Changing a minibinder against a GNAT acetyltransferase

The target is an acetyltransferase (GNAT) family protein from Streptomycetaceae.

Target sequence: MAEVVRLRRVMFAAMTGADAPGPWEAEARRLLARQLAVPEPSTGVFVVDAADREGLAACAVGTMEERLPSPSSPAGRFGFVFNVCTDPAYRGRGYARAATEALLDWFAARGVSRVDLHATPDAEHLYRELGFAAHSTALSLNVSGRTRS

Starting binder sequence: MKEWYEFRLKTKDTDERLRVLYDPKRKLAIIYFPNGNGLIVPSSPSDAKHIELRINGKLYKARRRKLKN

This is the structural model for those sequences.
Amino acid sequence: MAEVVRLRRVMFAAMTGADAPGPWEAEARRLLARQLAVPEPSTGVFVVDAADREGLAACAVGTMEERLPSPSSPAGRFGFVFNVCTDPAYRGRGYARAATEALLDWFAARGVSRVDLHATPDAEHLYRELGFAAHSTALSLNVSGRTRS
Amino acid sequence: MKEWYEFRLKTKDTDERLRVLYDPKRKLAIIYFPNGNGLIVPSSPSDAKHIELRINGKLYKARRRKLKN
């Protein structure tokens, strides 16, 4: 899984304009290893081999979670796609699409009905071609500064 | 049409039969591991019952499956 974490770092460097190595990489490798150390993981990993060298050309990673069932999601299984990354040397070959499509099939096979993601502007076209559309207004809040009384 | 193949992964520590889904439009194959993860590699037809898989510069063959999963 070291290559999956390397591609994640490459993706964030492209998004932010700055490479940010750090201890988070080791934590990410440990988390992925733990999540995949079961017979039927709730984390799906699809990787594209860099066929002309060792390593990966691209990856797509997603997680499955359970929420309270509802009329629109009776099974309560939801998916989230993250870490869709392509090594710069392998861009333009359809690899991110292939990995993401495989991941979507993985979700469908496990009874997931809705899959969400947060798209970068550069990747929005890819996701819309795969069938993603705006579903609701996305809002977020950083809570790391909150403390218990 | 995407079609299912079988790839025998034999190493010093393992002898696994893995499902492979070939996509002729992309010339890519997905090798599925037992836990459901996948490795995507370049692939092309070899003969009526086989495809070639290019993995780290080496060529391997996968055989067409009789049953779909």

None of these binders has been made or tested, so every structure and binding outcome is a computed prediction.

1. What's the effect of changing the binder's Ile55 to Leu? Prediction: Neutral. This position lies on the binder's fifth strand and only grazes the target's Asp49, whichever residue it holds. The two side chains are equally large and similarly hydrophobic, so moving the branch point probably changes little that the target can sense. The starting sequence remains the working design.

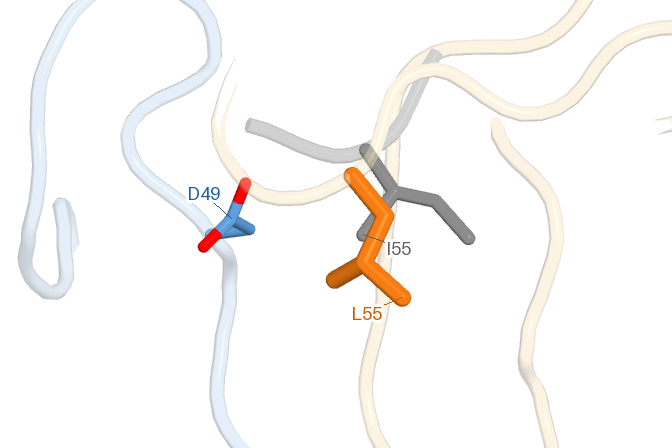
Ile55 to Leu near the target's Asp49, with the old side chain in gray, the new one in orange and target residues in blue. These views use one predicted model apiece and draw its polar contacts as dashes; the discussion ignores those that don't recur across predictions.

2. How does Asn56 to Arg alter the way the binder recognises the target? Prediction: Recognition is essentially unchanged. In the loop after the fifth strand, Asn56 hydrogen-bonds through its backbone to the target's Asp49 and rests against the target's Glu54. Arginine keeps that bond and trades the Glu54 contact for packing and a salt bridge with Asp49. Charge pairs often gain little over contact with water, which may explain the even result. Asn56 stays.

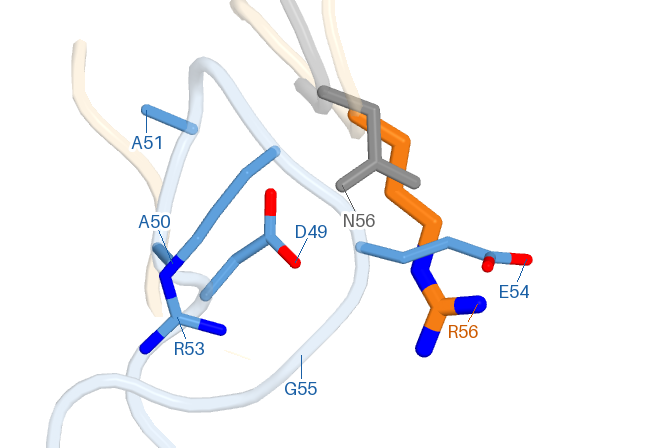
Asn56 to Arg, with the target's Asp49, Ala51, Arg53 and Glu54 among the residues drawn.

3. Does Tyr32 to Glu favour binding or disfavour it? Prediction: Disfavours it. Tyr32, on the binder's third strand, lays its ring against the target's Phe46. Glutamate finds no lasting partner, and the binder's Ile30 loses its own hold on Phe46. A charged carboxylate seems a poor substitute for an aromatic ring on this nonpolar patch, and Tyr32 is kept.

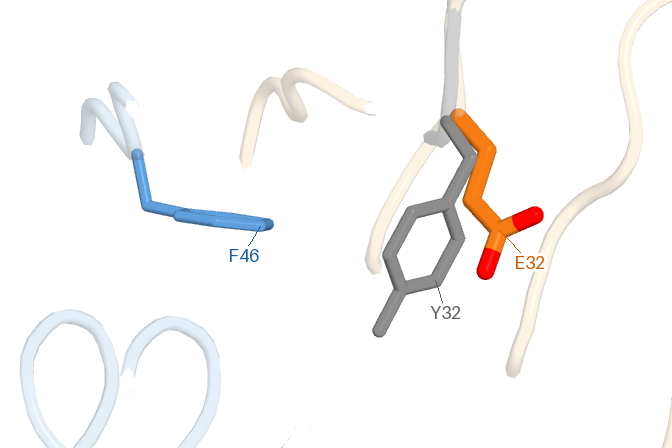
Tyr32 to Glu beside the target's Phe46.

4. Is the Asn35 to Tyr variant predicted to be the better binder here? Prediction: No, worse. This binder loop residue leans on the target's Pro41, and tyrosine reaches the target's Pro39 as well. Aromatic rings often sit well against prolines, so the contacts do not explain the decline. Touching more of the target need not improve a design, and the change is dropped.

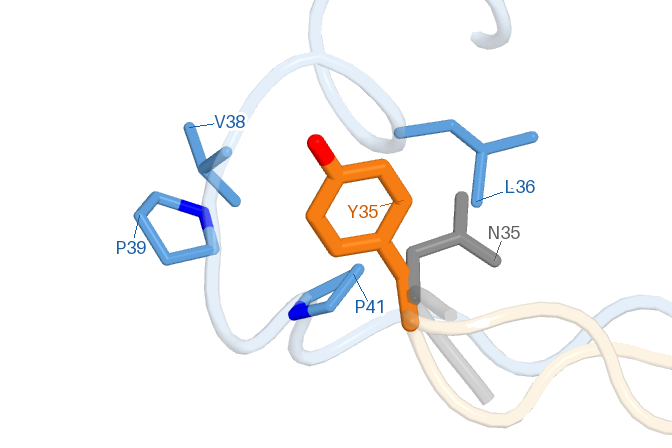
Asn35 to Tyr near the target's Leu36, Val38, Pro39 and Pro41.

5. What's the effect of Gly57 to Ile on binding to the target? Prediction: Strongly negative. The binder's loop residue Gly57 forms a backbone hydrogen bond with the target's Ala51, whereas isoleucine makes no stable contact. The binder shifts: its Leu28 leaves the target's Tyr95, its Ile30 leaves Phe46, and its Pro42 moves from Ala51 to Val48 and Tyr95. A side chain that branches next to the backbone may not suit this loop's shape. The working design keeps Gly57.

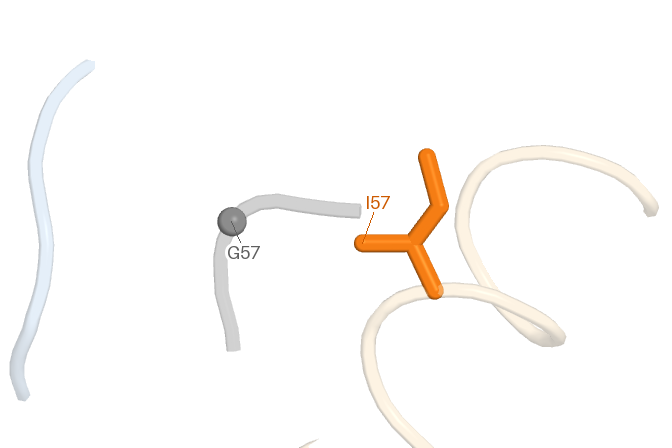
Gly57 to Ile, with the old binder laid onto the new pose and no target residue close enough to draw.

6. How does Asn69 to Asp alter recognition of the target? Prediction: Recognition stays about the same. The binder's last residue has no persistent contact with the target in either form, so the added negative charge apparently has nothing there to attract or repel. The change is not carried forward.

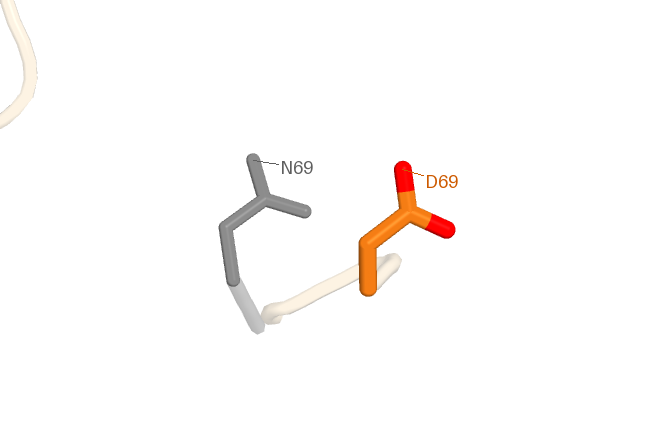
Asn69 to Asp, with the old binder laid onto the new pose and no target residue within drawing range.

7. Do Leu28 to Ile, Asn35 to Ser and Arg54 to Lys together favour binding or disfavour it? Prediction: They disfavour it. On the binder's third strand, Leu28 rests against the target's Tyr95, while isoleucine only brushes Ala98. Serine preserves the loop's contact with the target's Pro41. On the fifth strand, Arg54 lies against the target's Ala51, but lysine merely skims Ala51 and Asp49. Looser packing may be the cost, though no single change can be blamed. All three are discarded.

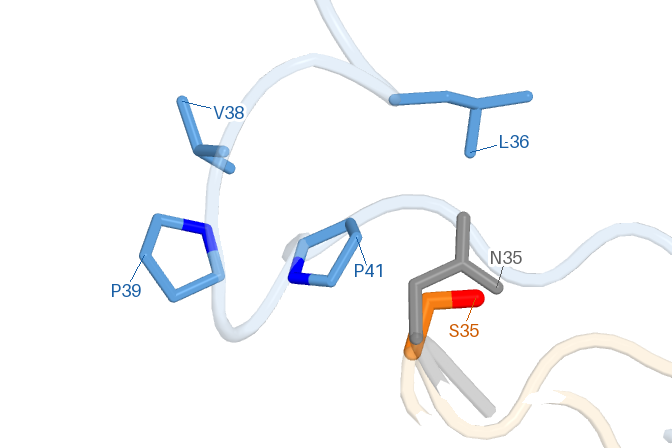
Asn35 to Ser near the target's Leu36, Val38, Pro39 and Pro41.

8. Is the Leu28 to Asp variant expected to bind better? Prediction: No, worse. Aspartate gives up the target's Tyr95 and scarcely reaches Ala98 on the same helix. The binder's Arg26 also rearranges, leaving both its salt bridge with the target's Glu101 and the like charge of Arg97, and bonding to the backbone of Gly94. The binder's Asn35 gains a hydrogen bond to the target's Leu36 backbone. A short, charged side chain probably suits this nonpolar part of the helix poorly, and Leu28 stays.

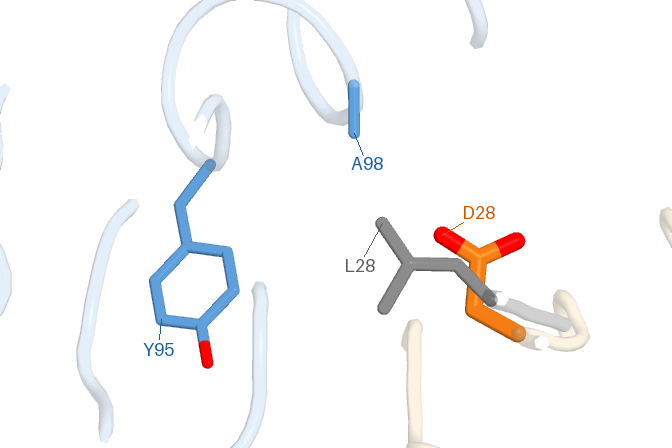
Leu28 to Asp beside the target's Tyr95 and Ala98.

9. What does Gly38 to Tyr do to binding? Prediction: The effect is strongly negative. Gly38 belongs to the binder's fourth strand, which pairs with a target strand, and its backbone hydrogen-bonds to the target's Val45 and Val47. With tyrosine here, the binder cannot be placed reliably on the target. The likely reason is that the strands approach too closely to admit a large ring. Gly38 is retained.

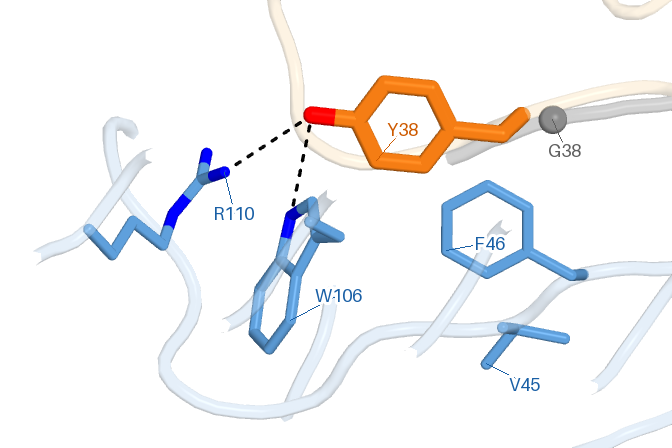
Gly38 to Tyr with the target's Val45, Phe46, Trp106 and Arg110.

10. How do Leu28 to Phe, Gly36 to Ser and Asn37 to His together alter recognition? Prediction: Recognition worsens sharply. Phenylalanine still meets the target's Tyr95. Serine, replacing a loop glycine that hardly reaches the target, settles against the target's Pro41 and Trp106 and forms a backbone hydrogen bond with Val45. Histidine stays against Val45 but lacks asparagine's hydrogen bond to it. Elsewhere, the binder's Asn35 and Arg54 let go of the target's Pro41 and Ala51, respectively. This mixture does not clearly explain so large a fall, and the set is dropped.

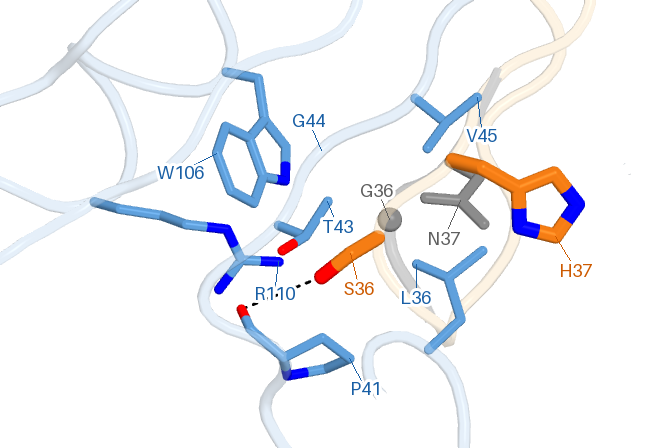
Gly36 to Ser and Asn37 to His among target residues including Pro41, Val45, Trp106 and Arg110.

11. Does combining Asn35 to Tyr, Gly36 to Gln and Gly57 to Ile favour binding or disfavour it? Prediction: Strongly disfavours it. No dependable bound arrangement emerges, so the fate of the binder's loop contacts with the target's Pro41 and Ala51 cannot be read. Tyr35 and Ile57 each hurt alone, in steps 4 and 5, and may suffice to explain this result. The part played by Gln36 is unknown. None is kept.

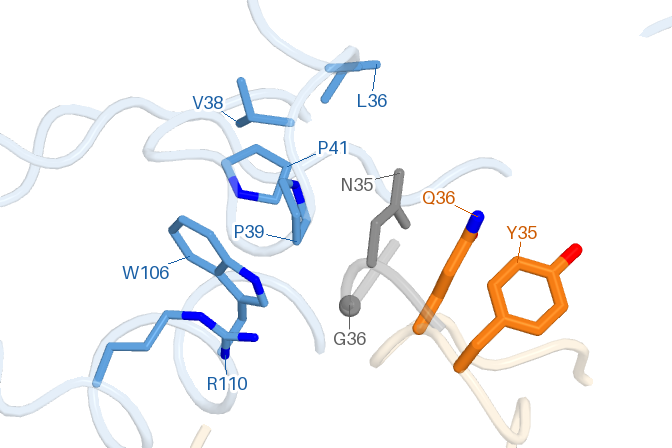
Asn35 to Tyr and Gly36 to Gln, with the variant laid onto the earlier design's pose near the target's Pro39, Pro41, Trp106 and Arg110.

12. Is the Arg54 to Thr variant predicted to be the better binder? Prediction: No, comparable. The long arginine lies against the target's Ala51, while the shorter threonine only grazes Ala51 and Asp49. That packing therefore seems to contribute little, which hints that its loss alone does not account for step 7. Arg54 remains in the working design.

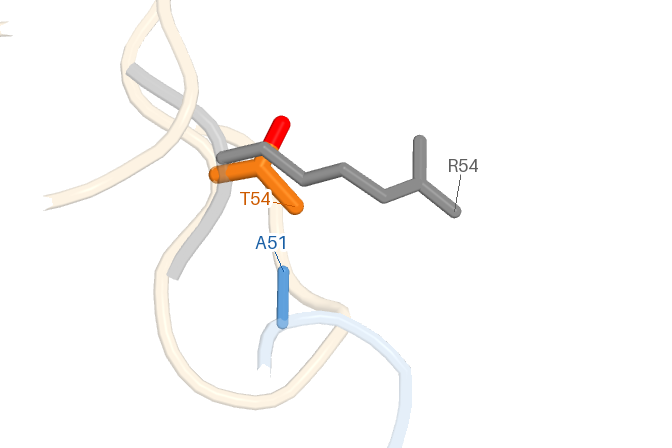
Arg54 to Thr beside the target's Ala51.

13. What's the effect of Asn37 to Leu on binding? Prediction: Strongly negative. Asn37, on the binder's fourth strand, sits against the target's Val45 and hydrogen-bonds to its backbone. The leucine variant has no trustworthy placement on the target. Leucine is close to asparagine in size but cannot make that side-chain bond, so it may remove a polar anchor without offering enough in return. The change is rejected.

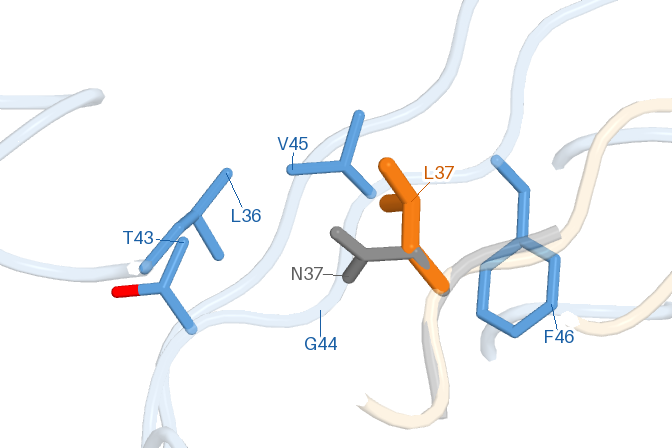
Asn37 to Leu, with the variant laid onto the earlier design's pose near the target's Thr43, Gly44, Val45 and Phe46.

14. How does Leu28 to Phe, on its own, alter recognition? Prediction: Recognition worsens. The ring settles on the target's Ala98 instead of Tyr95. Further away, the binder's Asn37 loses its hydrogen bond to the target's Val45, and its Arg54 comes off Ala51. With aspartate also worse, and isoleucine part of a worse combination, position 28 seems to depend on leucine's shape as well as its hydrophobicity. Leu28 stays.

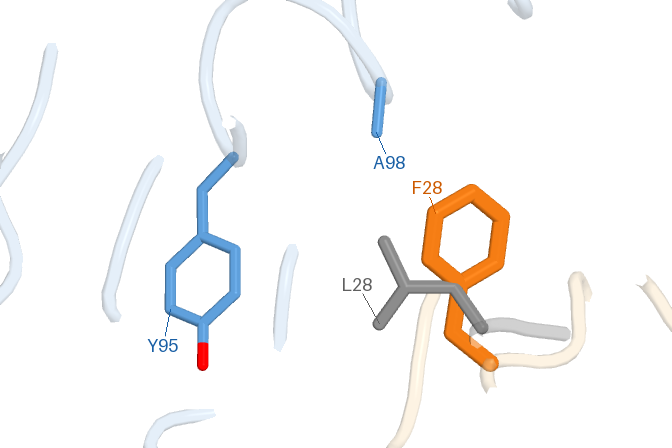
Leu28 to Phe beside the target's Tyr95 and Ala98.

15. Does Gly36 to Asp favour binding or disfavour it? Prediction: Neither, it seems. The glycine makes only glancing contact with the target's Phe46, Trp106 and Arg110. Aspartate forms a salt bridge with Arg110, and the binder's Asn35 gains a hydrogen bond to the target's Leu36 backbone. The cost of drawing a charge out of water, or of losing glycine's backbone freedom, may cancel these gains. The working design keeps Gly36.

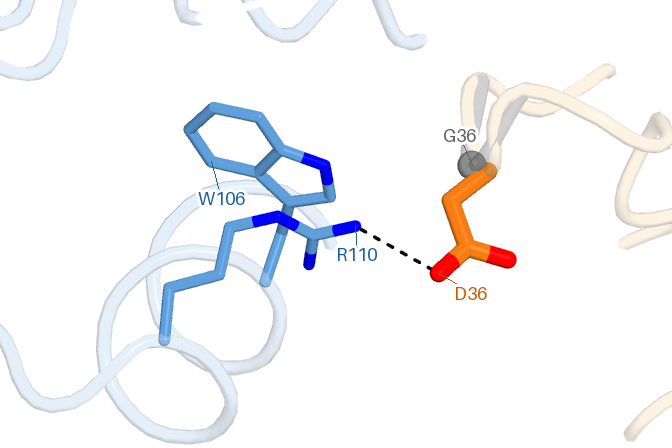
Gly36 to Asp near the target's Trp106 and Arg110.

16. Is the Pro42 to Leu variant predicted to be the better binder here? Prediction: Yes, better. Both residues rest against the target's Ala51 from the binder's fourth strand, and the binder's Leu28 actually loses its contact with the target's Tyr95, so the contacts do not explain the gain. Leucine may fit a strand better than proline, whose ring restricts the backbone. The result also suggests that losing Tyr95 is not the whole story behind the declines at position 28. Leu42 joins the working design.

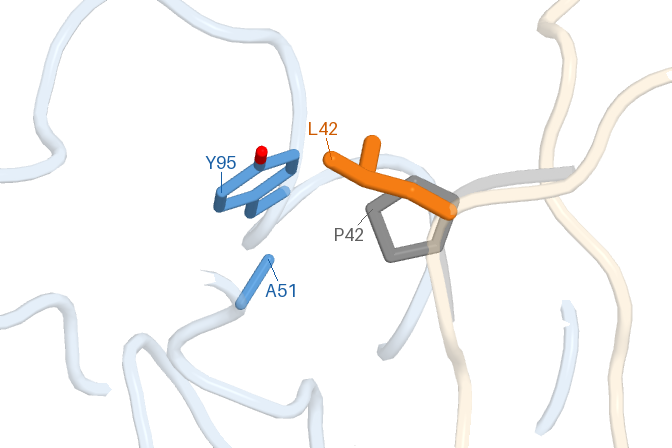
Pro42 to Leu near the target's Ala51 and Tyr95.

17. What's the combined effect of Lys2 to Arg, Asn37 to Tyr and Gly57 to Arg on binding? Prediction: Positive. Lys2 has no regular partner in the working design, while arginine forms a salt bridge with the target's Asp105. Tyr37 gives up asparagine's hydrogen bond but spreads across the target's Met1, Val45 and Val47. Arg57 exchanges the backbone bond to the target's Ala51 for packing against Asp52 and Arg53. The binder's Ile30 also reaches the target's Ala102, and its Gly36 gains a backbone bond with Val45, although its Asn35 leaves Pro41 and its Leu39 leaves Val47 and Asp49. Broader packing may repay the lost bonds, but the credit cannot be divided among the changes. All three are carried forward.

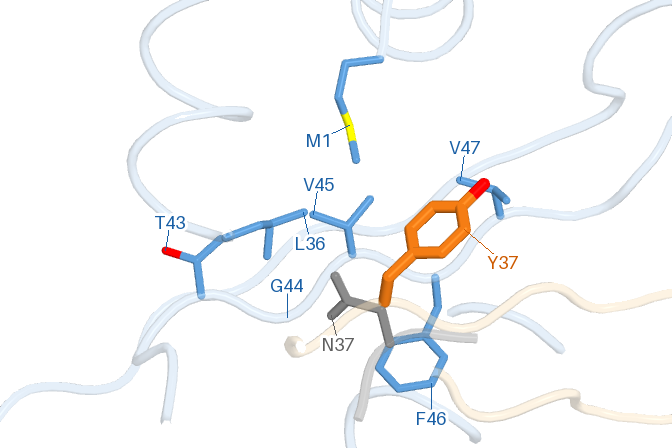
Asn37 to Tyr among target residues including Met1, Val45, Phe46 and Val47.

18. How does Asn56 to Arg alter recognition in this working design? Prediction: Recognition worsens sharply. Arg56 loses the backbone hydrogen bond to the target's Asp49 and finds no lasting contact. The binder's Arg54 and Lys58 form salt bridges with Asp49, and its Leu42 meets the target's Tyr95, but its Arg57 leaves Asp52 and Arg53, and its Ile30 leaves Phe46. The same change is neutral in step 2, so context matters. Placed directly beside Arg57 and Lys58, another positive charge may distort the binder's loop. Asn56 stays.

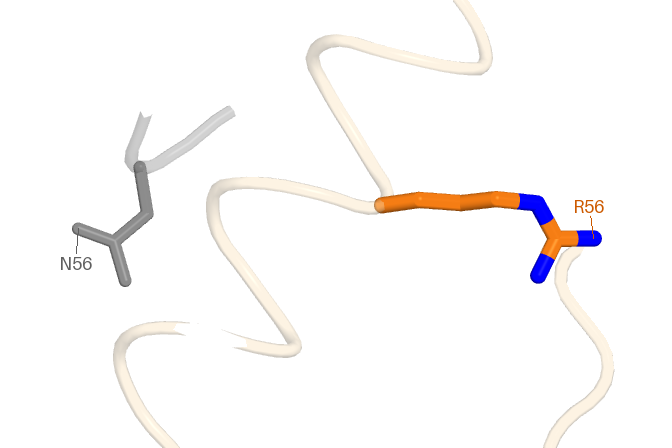
Asn56 to Arg, with the old binder laid onto the new pose and no target residue near enough to show.

The best design overall comes from step 17 and carries Lys2 to Arg, Asn37 to Tyr, Pro42 to Leu and Gly57 to Arg. It is predicted to bind better than the starting design, and its interface is modelled with confidence.

Final binder sequence: MREWYEFRLKTKDTDERLRVLYDPKRKLAIIYFPNGYGLIVLSSPSDAKHIELRINRKLYKARRRKLKN

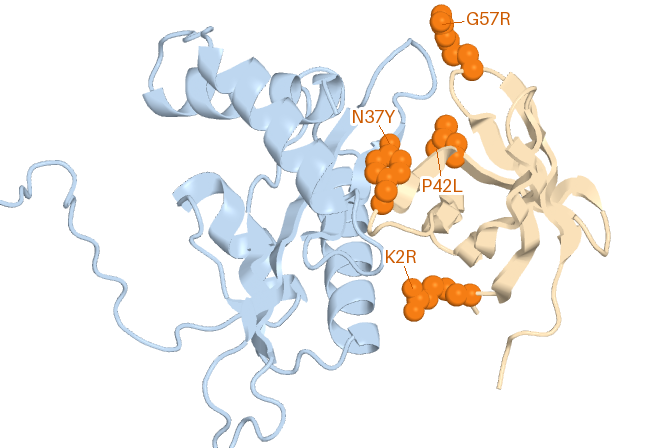
The whole final complex, with the target in pale blue, the binder in pale orange and the side chains that differ from the start as orange spheres.

The predictions favour a binder that pairs, backbone to backbone, with the target strand running from Val45 to Asp49. The binder's Gly36, Gly38 and Ile40 make this pairing, and position 38 appears to need very little bulk. Nonpolar side chains support it: the binder's Ile30 and aromatic Tyr32 cover the target's Phe46, and its Ile40 sits against the target's Val48 and Ala99. Leucine is preferred at binder position 28 among the residues tried, and leucine at 42 is the only change that helps in isolation.

Around this core, the predictions favour the binder's Tyr37, Arg2 and Arg57 as a set: a broad ring over the target's Met1, Val45 and Val47, a positive charge by its Asp105, and a long side chain along its Asp52 and Arg53. The binder's Arg26 keeps a salt bridge with the target's Glu101, and its Asn56 keeps a backbone bond to Asp49.

In the binder, the predictions argue against a large ring at 38, an acid at 28 or 32, phenylalanine at 28, tyrosine at 35, leucine at 37, isoleucine at 57, and arginine at 56 in the final sequence. An added salt bridge is not by itself a sign of better predicted binding, so preserving the strand pairing and the cover over the target's Phe46 comes first.